# Mutating a nanobody against a cyanobacterial response regulator

The target is a response regulator from Cyanophyceae, possibly a single domain of it.

Target sequence: MVTPPTLQGLRVLVVDDDHDSCELMSLVLESHAAEVKTAFSVRHALEVMKQFKPDVLVSDIAMPGEDGYSLIGKVRTLRRKSIPAVAVTAVMEEGGSRDALIAGFDRCLAKPLDLDDFVAVISNLVEYHSNSN

Starting nanobody, numbered sequentially along the chain: EVQLQASGGGLVQPGGSLRLSCAASGITLSDYFMSWYRQAPGKQREVVATIGSTGEIFYQDSVEGRFTISRDMAKNTVYLQMNSLKPEDTAVYFCNALHKYSVSDYYWGQGTQVTVSS

Co-folded model of the target and the binder:
């Protein structure tokens, strides 16, 4: 079995225009002691980031108006130090995962999310960045 | 209908032990993250321990080494063994079930009081 992940002390920003998706991701992250803020649009996410200063970004790709690609592009131009970022998507077409990585996300996960995988991915990304710093 | 029935709370002296049980009906534990949360008077509810659908376990720092979460799939029950109890462990304890895929499929049990006092 896998090593128990811990997200205690981690600040996570979850961006998804679907309120239920935000709630689900928030609940599982909070069940591992993460601090979570949610945003329902790119504009809302950028506003939240001004005060919250997340350690990890989780964003849906398919959002009305500006999408997750727009968000990660803006985040990468605004931050000198890259925060780990995970994309989520309902569509895992051939090449879709590569597009997310090229846009600046560190990982891409398919909806519906397997919450065990979701927690593990975030934990691994945080552990990797901690060891590098 | 899904029900989570928490029990096993009580009054205990510091250093004592209690075992909480959360009996689930209407769900299959292997599809859910099962957690114990606690809420002390005037405080926000906080996670204590979580066991994931695949059996992966998380503990809050303040209870690690003293508390053990486990589950019995045959009895469809989750346990929290609480050893070396301290006054700061005094709270109402709640169990929670969160489906590993479904955003609207989560449940809270009724609370059970744990009181640790001299």
């Amino acid at each position: 079995m896998v090593t128990p992940p811990t997200l205690q002390g981690l600040r996570v920003l979850v961006v998804d225009d679907d309120h239920d998706s935000c709630e689900l991701m928030s609940l599982v992250l909070e069940s591992h002691a993460a601090e979570v803020k949610t945003a329902f649009s790119v504009r809302h996410a950028l506003e939240v980031m001004k005060q919250f200063k997340p350690d990890v970004l989780v964003s849906d790709i398919a959002m009305p108006g500006e999408d997750g690609y727009s968000l990660i592009g803006k985040v990468r131009t605004l931050r000198r130090k890259s925060i780990p970022a995970v994309a989520v998507t309902a569509v895992m077409e051939e090449g879709g995962s590569r597009d997310a990585l090229i846009a600046g996300f560190d990982r891409c996960l398919a909806k519906p999310l397997d919450l065990d995988d979701f927690v593990a991915v975030i934990s691994n990304l945080v552990e990797y960045h901690s060891n590098s710093n | 209908e899904v029900q989570l029935q928490a029990s096993g709370g009580g009054l205990v002296q510091p250093g004592g032990s209690l075992r909480l049980s959360c009996a689930a009906s209407g769900i299959t534990l292997s599809d859910y993250f099962m957690s114990w949360y606690r809420q002390a008077p005037g405080k926000q509810r906080e996670v204590v321990a979580t066991i994931g659908s695949t059996g992966e376990i998380f503990y809050q720092d303040s209870v690690e080494g003293r508390f053990t979460i486990s589950r019995d799939m045959a009895k469809n029950t989750v346990y929290l063994q609480m050893n070396s109890l301290k006054p700061e462990d005094t709270a109402v304890y709640f169990c929670n079930a969160l489906h590993k895929y479904s955003v609207s499929d989560y449940y809270w049990g009724q609370g059970t009081q744990v009181t640790v006092s001299s």

All structures and binding outcomes here come from prediction, and none has been measured.

## 1. F33Y + T54R

Would F33Y + T54R loosen the binder's grip? Yes, its predicted grip is weaker than the starting design's.

In CDR1, binder Phe33 nestles against the target's Val28, His32, Leu115 and Asp116, while Thr54 in CDR2 grazes that same aspartate. The mutant has no reliable pose. Tyrosine's hydroxyl may suit this partly greasy patch poorly, though the arginine could also be responsible.

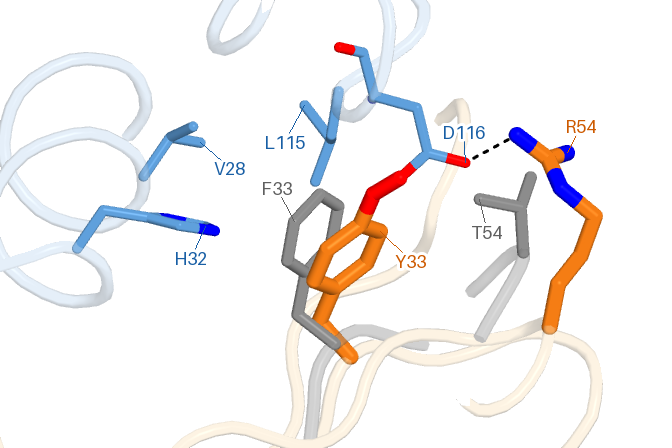
F33Y + T54R beside target Val28, His32, Leu115 and Asp116, with old side chains gray, new ones orange and target residues blue. Dashes in these pictures mark polar contacts in a single prediction; the text counts only contacts that most of the models share.

## 2. T50S + S53A

Is T50S + S53A a stronger binder than the starting design? No, it is predicted to be weaker.

Both CDR2 residues start with hydrogen bonds: Thr50 to the backbone of target Ser31, and Ser53 to target Asp116. Serine keeps a hydroxyl at position 50, but alanine removes the one at 53. That is a plausible cost, although the mutant's placement is uncertain.

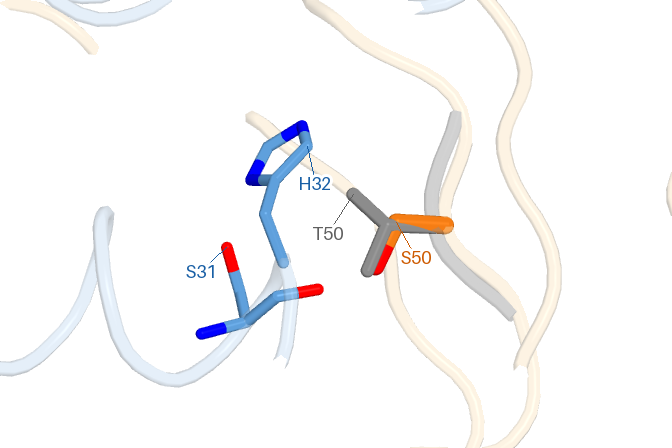
T50S overlaid on the earlier pose, near target Ser31 and His32.

## 3. G52L + F58Y + Y106W

Does the binder attach better after G52L + F58Y + Y106W? No, it is expected to attach less well.

Binder Gly52 skims target Asp116, and Phe58 rests on target Thr6, His32 and Ala33. In CDR3, Tyr106 lies against target Leu27 and hydrogen-bonds to Glu23. Every replacement is larger, so crowding is possible, but there is no dependable structure to confirm it.

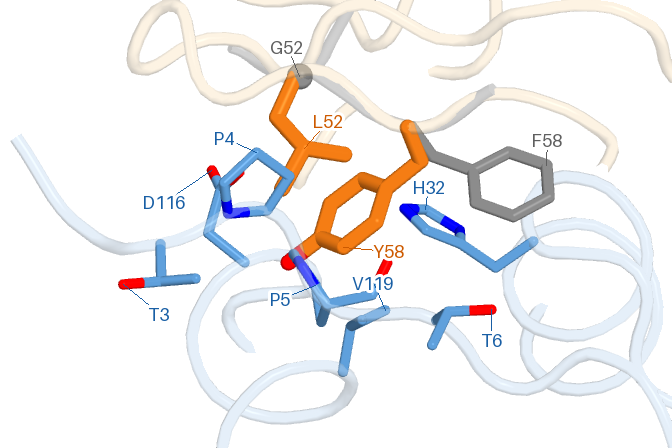
F58Y and G52L overlaid on the earlier pose, with target residues including Thr6, His32 and Asp116.

## 4. L98M + V103I

Would L98M + V103I hurt how the binder sticks? Yes, it is predicted to hurt.

Leu98 in CDR3 sits on a hydrophobic cluster of target Leu24, Leu27, Val28 and Leu115, while binder Val103 meets target Asp20 and Leu24. Both replacements stay nonpolar, yet no clear binding mode emerges, suggesting that shape matters as well as greasiness.

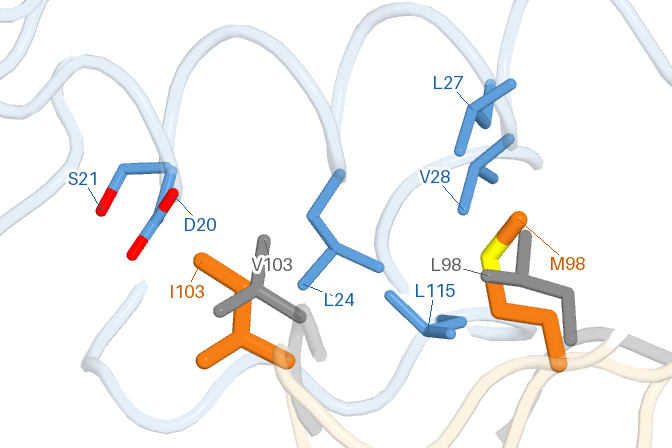
L98M + V103I among target Asp20, Leu24, Leu27, Val28 and Leu115.

## 5. E56Y + D105G

Where does E56Y + D105G land relative to the starting design? Far above it in predicted binding, so both mutations carry forward.

Glu56 in CDR2 touches only target Pro4. Tyrosine keeps that contact, leans on target His32 and hydrogen-bonds to it. In CDR3, Asp105 has no steady partner, and its glycine replacement just brushes target Leu24. Elsewhere, binder Arg45 gains a salt bridge to target Glu30, Asp61 a hydrogen bond to target Gln8, and Val103 a contact with target Pro112.

The new ring may help, as may shedding negative charge near an acidic surface. The two mutations' effects cannot be separated.

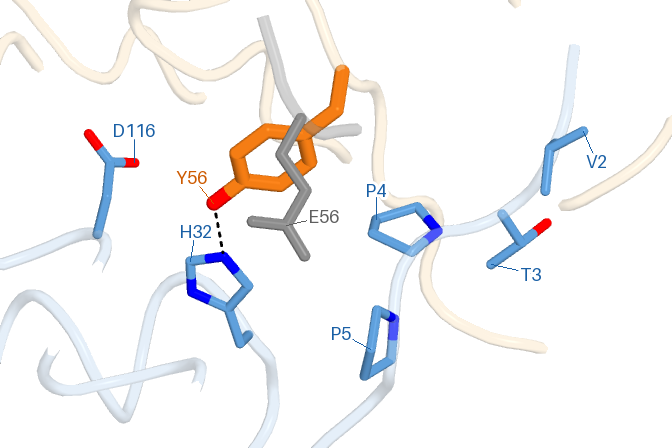
E56Y with nearby target residues, including Pro4 and His32.

## 6. F58H + G105D

What happens to binding with F58H + G105D? It likely falls far below that of the best design so far.

Binder Phe58, which covers target Thr6, His32 and Ala33, becomes smaller and more polar, while position 105 regains its charge near target Leu24. Either could be costly, and the mutant cannot be placed with confidence.

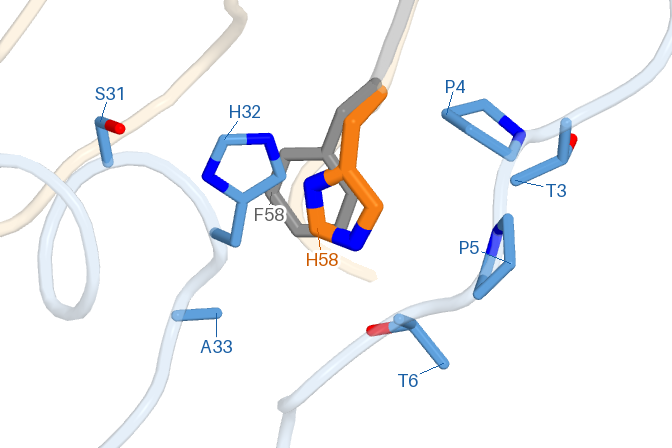
F58H overlaid on the earlier pose, near target Thr6, His32 and Ala33.

## 7. F33R + F58Y

If F33R + F58Y were made, would it lose grip? Yes, its predicted grip loosens greatly.

Binder Arg33 still touches target Val28, hydrogen-bonds to Ser31 and His32, and forms a salt bridge with Asp116. However, it gives up phenylalanine's packing against target His32, Leu115 and Asp116. Binder Tyr58 retains the old ring's contacts and adds a hydrogen bond to target Thr6. The new polar bonds may not repay the lost packing and the cost of pulling a charge out of water.

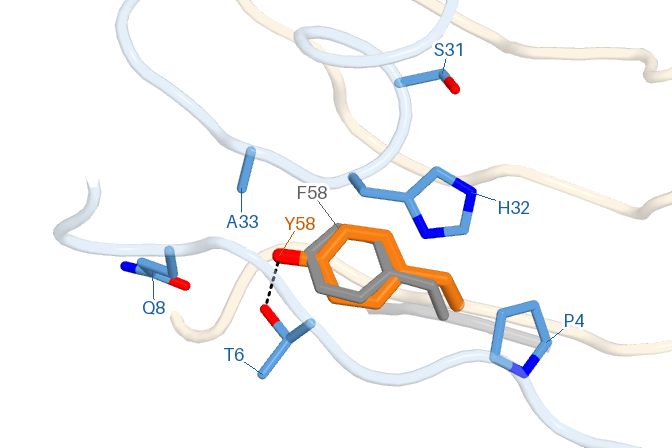
F58Y beside target Thr6, Gln8, His32 and Ala33.

## 8. T50I + Y106K

Is T50I + Y106K stronger than the best design so far? No, it is computed to be much weaker.

Isoleucine lacks the hydroxyl that binder Thr50 offers the backbone of target Ser31. Lysine puts a flexible chain where binder Tyr106 spreads over target Glu23, Leu24 and Leu27. Both losses could matter, but the new contacts are unresolved.

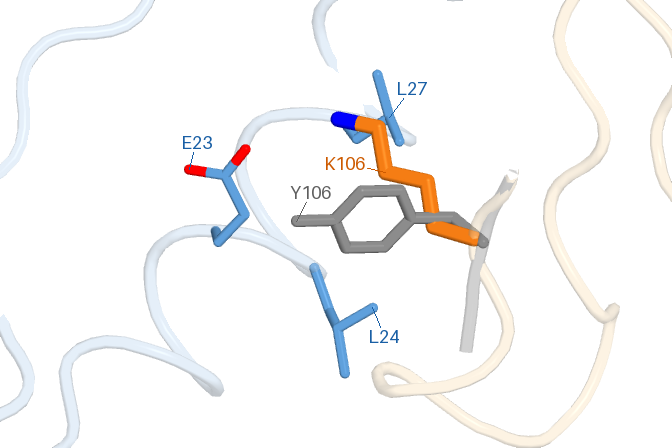
Y106K overlaid on the earlier pose, by target Glu23, Leu24 and Leu27.

## 9. K100R + Y101F + G105T

After K100R + Y101F + G105T, does the binder attach better? No, its modelled attachment is far poorer.

In CDR3, Lys100 makes a backbone-to-backbone hydrogen bond with target Leu115, Tyr101 rests on target Asp114, and Gly105 grazes target Leu24. Arginine could keep a backbone bond and phenylalanine keeps the ring, so without a trustworthy new pose the contacts do not explain the drop.

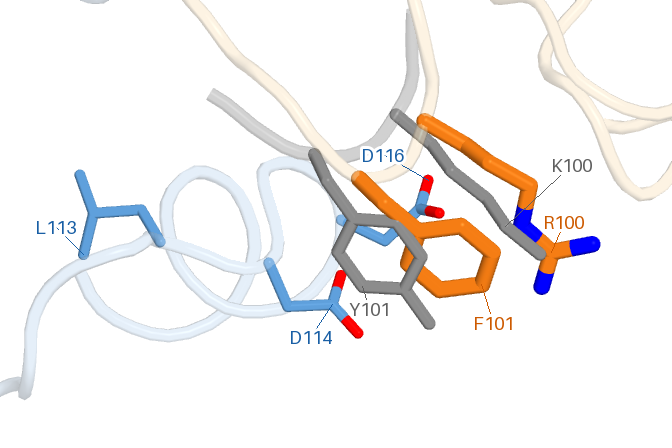
K100R and Y101F overlaid on the earlier pose, near target Leu113, Asp114 and Asp116.

## 10. S104D + Y106H

Would S104D + Y106H hurt binding? No, it is predicted to help a great deal, and both mutations are kept.

Binder position 104 has no steady partner before or after. His106 keeps only target Leu27 from tyrosine's footprint on Glu23, Leu24 and Leu27. Elsewhere, binder Lys100 gains a salt bridge to target Asp116, Thr54 settles against that aspartate, and Thr50 against target Ser31. Binder Tyr37 and Arg45 let go of target Ser31 and Glu30, respectively.

The local contacts do not explain the gain, which may reflect a shift toward target Asp116.

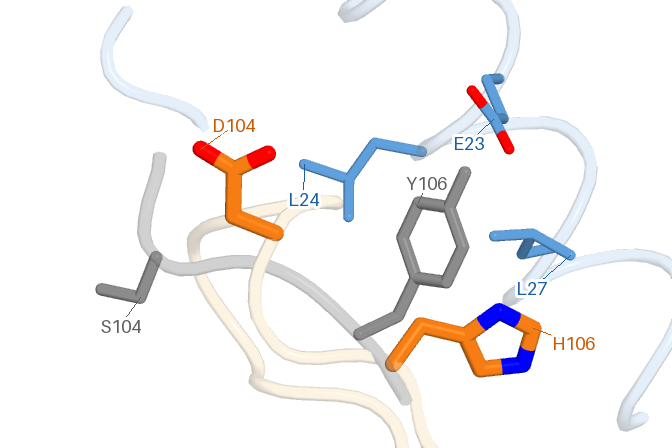
Y106H and S104D with target Glu23, Leu24 and Leu27.

## 11. F58T + L98I

Where does F58T + L98I land against the best design so far? Far below it in predicted binding, with no convincing pose.

Threonine removes the binder ring lying on target His32 and Ala33. Isoleucine matches Leu98 in size but branches nearer the backbone, which may fit less well among target Leu24, Leu27, Val28 and Leu115.

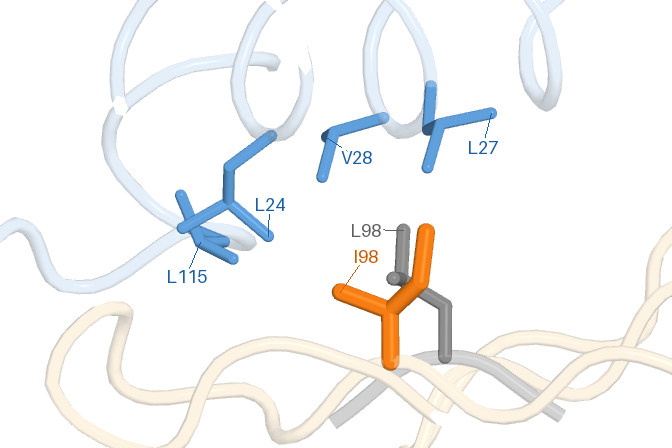
L98I among target Leu24, Leu27, Val28 and Leu115.

## 12. S53K + L98I + V103Y

What happens to binding with S53K + L98I + V103Y? It likely drops steeply.

Alongside the reshaped residue 98, a long lysine replaces the serine bonded to target Asp116, and a bulky tyrosine replaces the valine against target Asp20, Glu23 and Leu24. Lysine's charge looks suitable, but these sites may lack room. The mutant's geometry is too uncertain to tell.

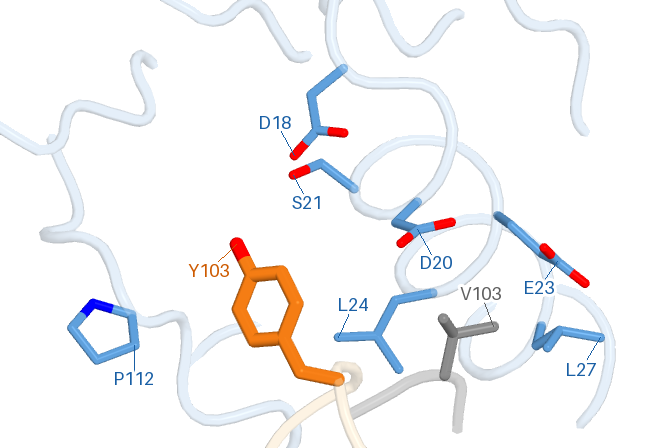
V103Y overlaid on the earlier pose, with target residues including Asp20, Glu23 and Leu24.

## 13. F33L + T54S

Would F33L + T54S cost the binder its grip? Yes, a much looser grip is expected.

Both side chains shrink: binder Phe33 spans target Val28, His32, Leu115 and Asp116, and Thr54 now leans on that aspartate too. Reduced packing is a reasonable guess, though the mutant finds no well-defined position.

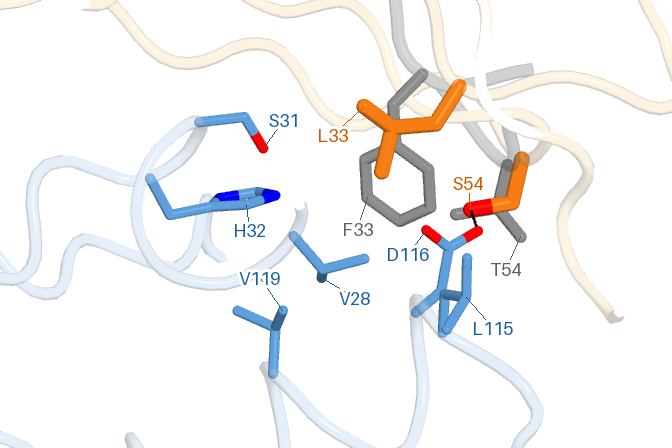
F33L + T54S near target Val28, His32, Leu115 and Asp116.

## 14. Y59F + V103P

Is Y59F + V103P stronger than the best design so far? No, it is predicted to be far weaker.

Tyr59 in CDR2 scarcely reaches target Gln8, whereas binder Val103 sits against target Asp20, Glu23 and Leu24. Proline restricts the backbone and could distort CDR3, but no reliable pose shows whether it does.

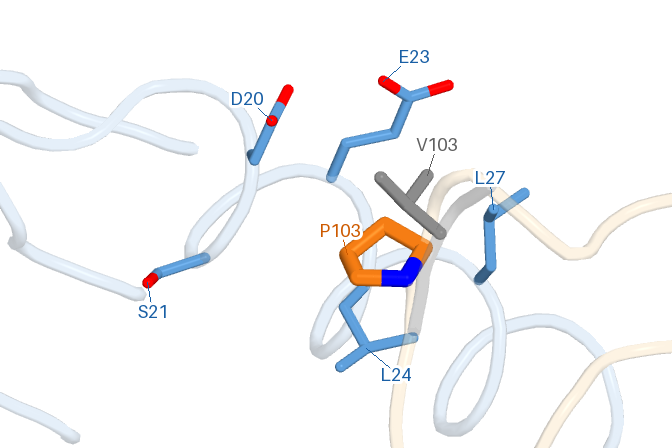
V103P overlaid on the earlier pose, beside target Asp20, Glu23 and Leu24.

## 15. F33M + L98I + V103E

Does F33M + L98I + V103E attach better? No, it is modelled as attaching far less well.

Binder Met33 keeps target His32 and Leu115 but loses Val28 and Asp116, and binder Ile98 loses target Leu24. Glu103 leaves target Asp20, Glu23 and Leu24 for Pro112, perhaps repelled by the acids. The salt bridge from binder Lys100 to target Asp116 also goes. New hydrogen bonds from binder Tyr37 to target Ser31 apparently cannot compensate.

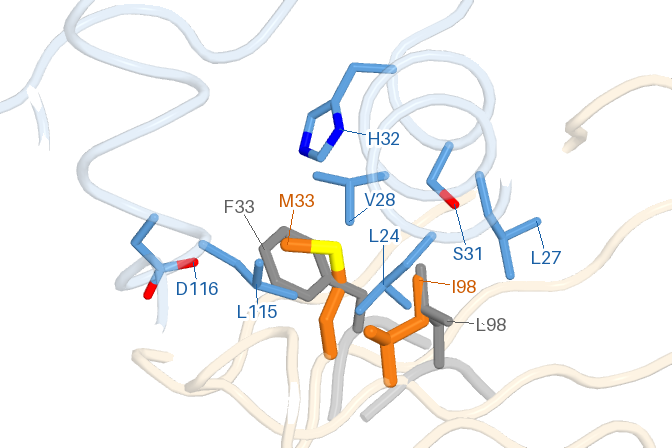
F33M and L98I with target Leu24, Val28, His32, Leu115 and their neighbours.

## 16. G52S + T54L + H99N

Would G52S + T54L + H99N hurt how the binder sticks? No, it is predicted to help, and this becomes the best design so far.

The partners stay the same: binder Ser52 grazes target Asp116, Leu54 rests against it, and Asn99 in CDR3 skims target Leu24 and Leu115. Elsewhere, binder Tyr101 loses target Leu113, and Asp104 comes close to the like-charged target Asp20. Leucine may offer more packing surface, but the contacts give no clear reason for the gain.

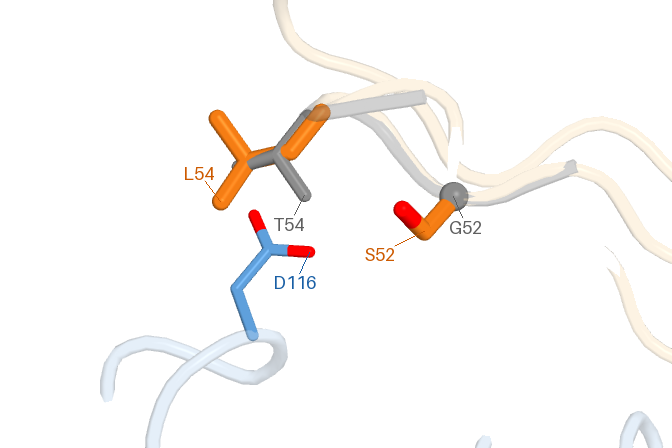
T54L and G52S beside target Asp116.

## 17. S53N + Y101D + S102R

Where does S53N + Y101D + S102R land? Its computed binding is far below that of the best design so far.

Binder Asn53 loses serine's hydrogen bond to target Asp116. Binder Tyr101, which lies on target Asp114 and hydrogen-bonds to it, becomes a negative charge near both aspartates and is probably repelled. Position 102 merely trades a glancing contact with target Leu24 for others with Pro112 and Leu113. Binder Lys100 also loses a salt bridge to target Asp114.

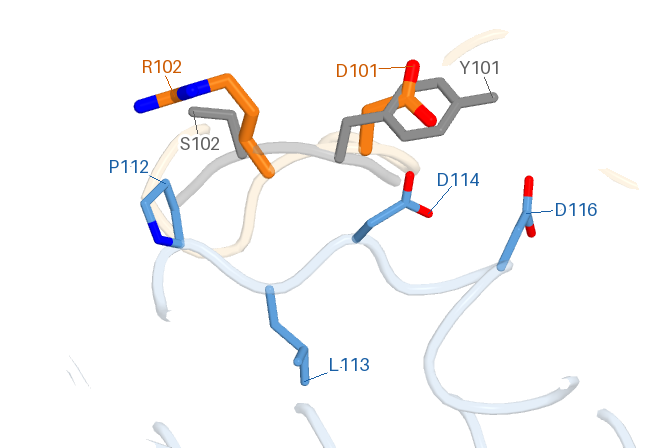
Y101D and S102R near target Pro112, Leu113, Asp114 and Asp116, with the old binder overlaid on the new pose.

## 18. S52H + S53R

What happens to binding with S52H + S53R? It likely goes down sharply.

Both binder serines sit by target Asp116, with Ser53 hydrogen-bonded to it. Arginine could in principle pair with the acid, but no credible pose emerges. These larger side chains may overfill the space.

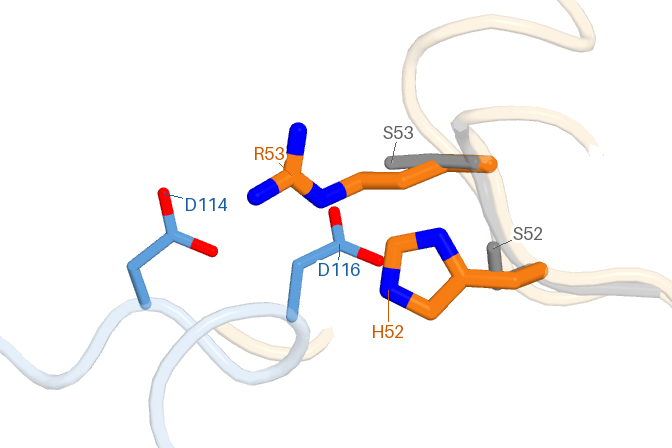
S52H + S53R overlaid on the earlier pose, near target Asp114 and Asp116.

## What this target wants from a binder

The best design overall is mutant 16, carrying G52S + T54L + E56Y + H99N + S104D + D105G + Y106H. Its interface is confidently modelled, and its predicted binding is far better than the starting design's.

Final sequence: EVQLQASGGGLVQPGGSLRLSCAASGITLSDYFMSWYRQAPGKQREVVATISSLGYIFYQDSVEGRFTISRDMAKNTVYLQMNSLKPEDTAVYFCNALNKYSVDGHYWGQGTQVTVSS

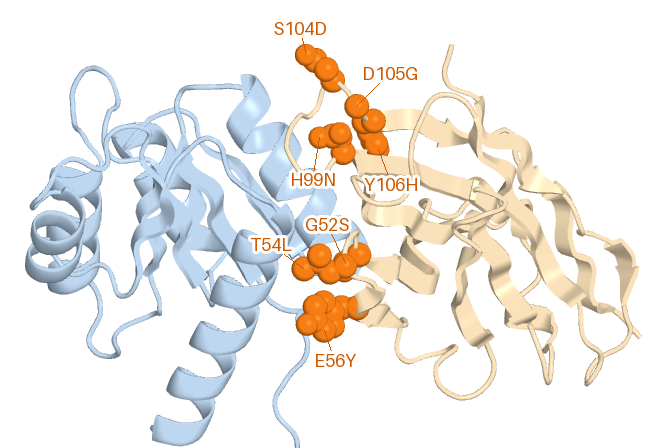
The final complex, with the target pale blue, the binder pale orange and side chains that differ from the start as orange spheres.

Every mutant combines mutations, so preferences at single positions are inferences. The predictions favor a closely fitted hydrophobic centre, with binder Phe33 and Leu98 covering the patch around target Val28 and Leu115. Beside it, they favor phenylalanine at 58 against target His32 and Ala33, and a compact valine at 103 against target Leu24.

Around that centre, they favor small hydroxyl side chains: binder Thr50 for the backbone of target Ser31, and Ser53 for target Asp116. Binder Lys100 bridges to target Asp114 and Asp116, Tyr101 hydrogen-bonds to the former, and framework Asp61 holds target Gln8. Tyrosine at 56, glycine at 105 and histidine at 106 accompany the largest predicted gains, although Tyr56 and Gly105 are not among the final steady contacts.

The predictions argue against reshaping binder Phe33 or Leu98, adding large side chains at 52 or 53, and placing acids at 101 or 103, where they face the target's own acids.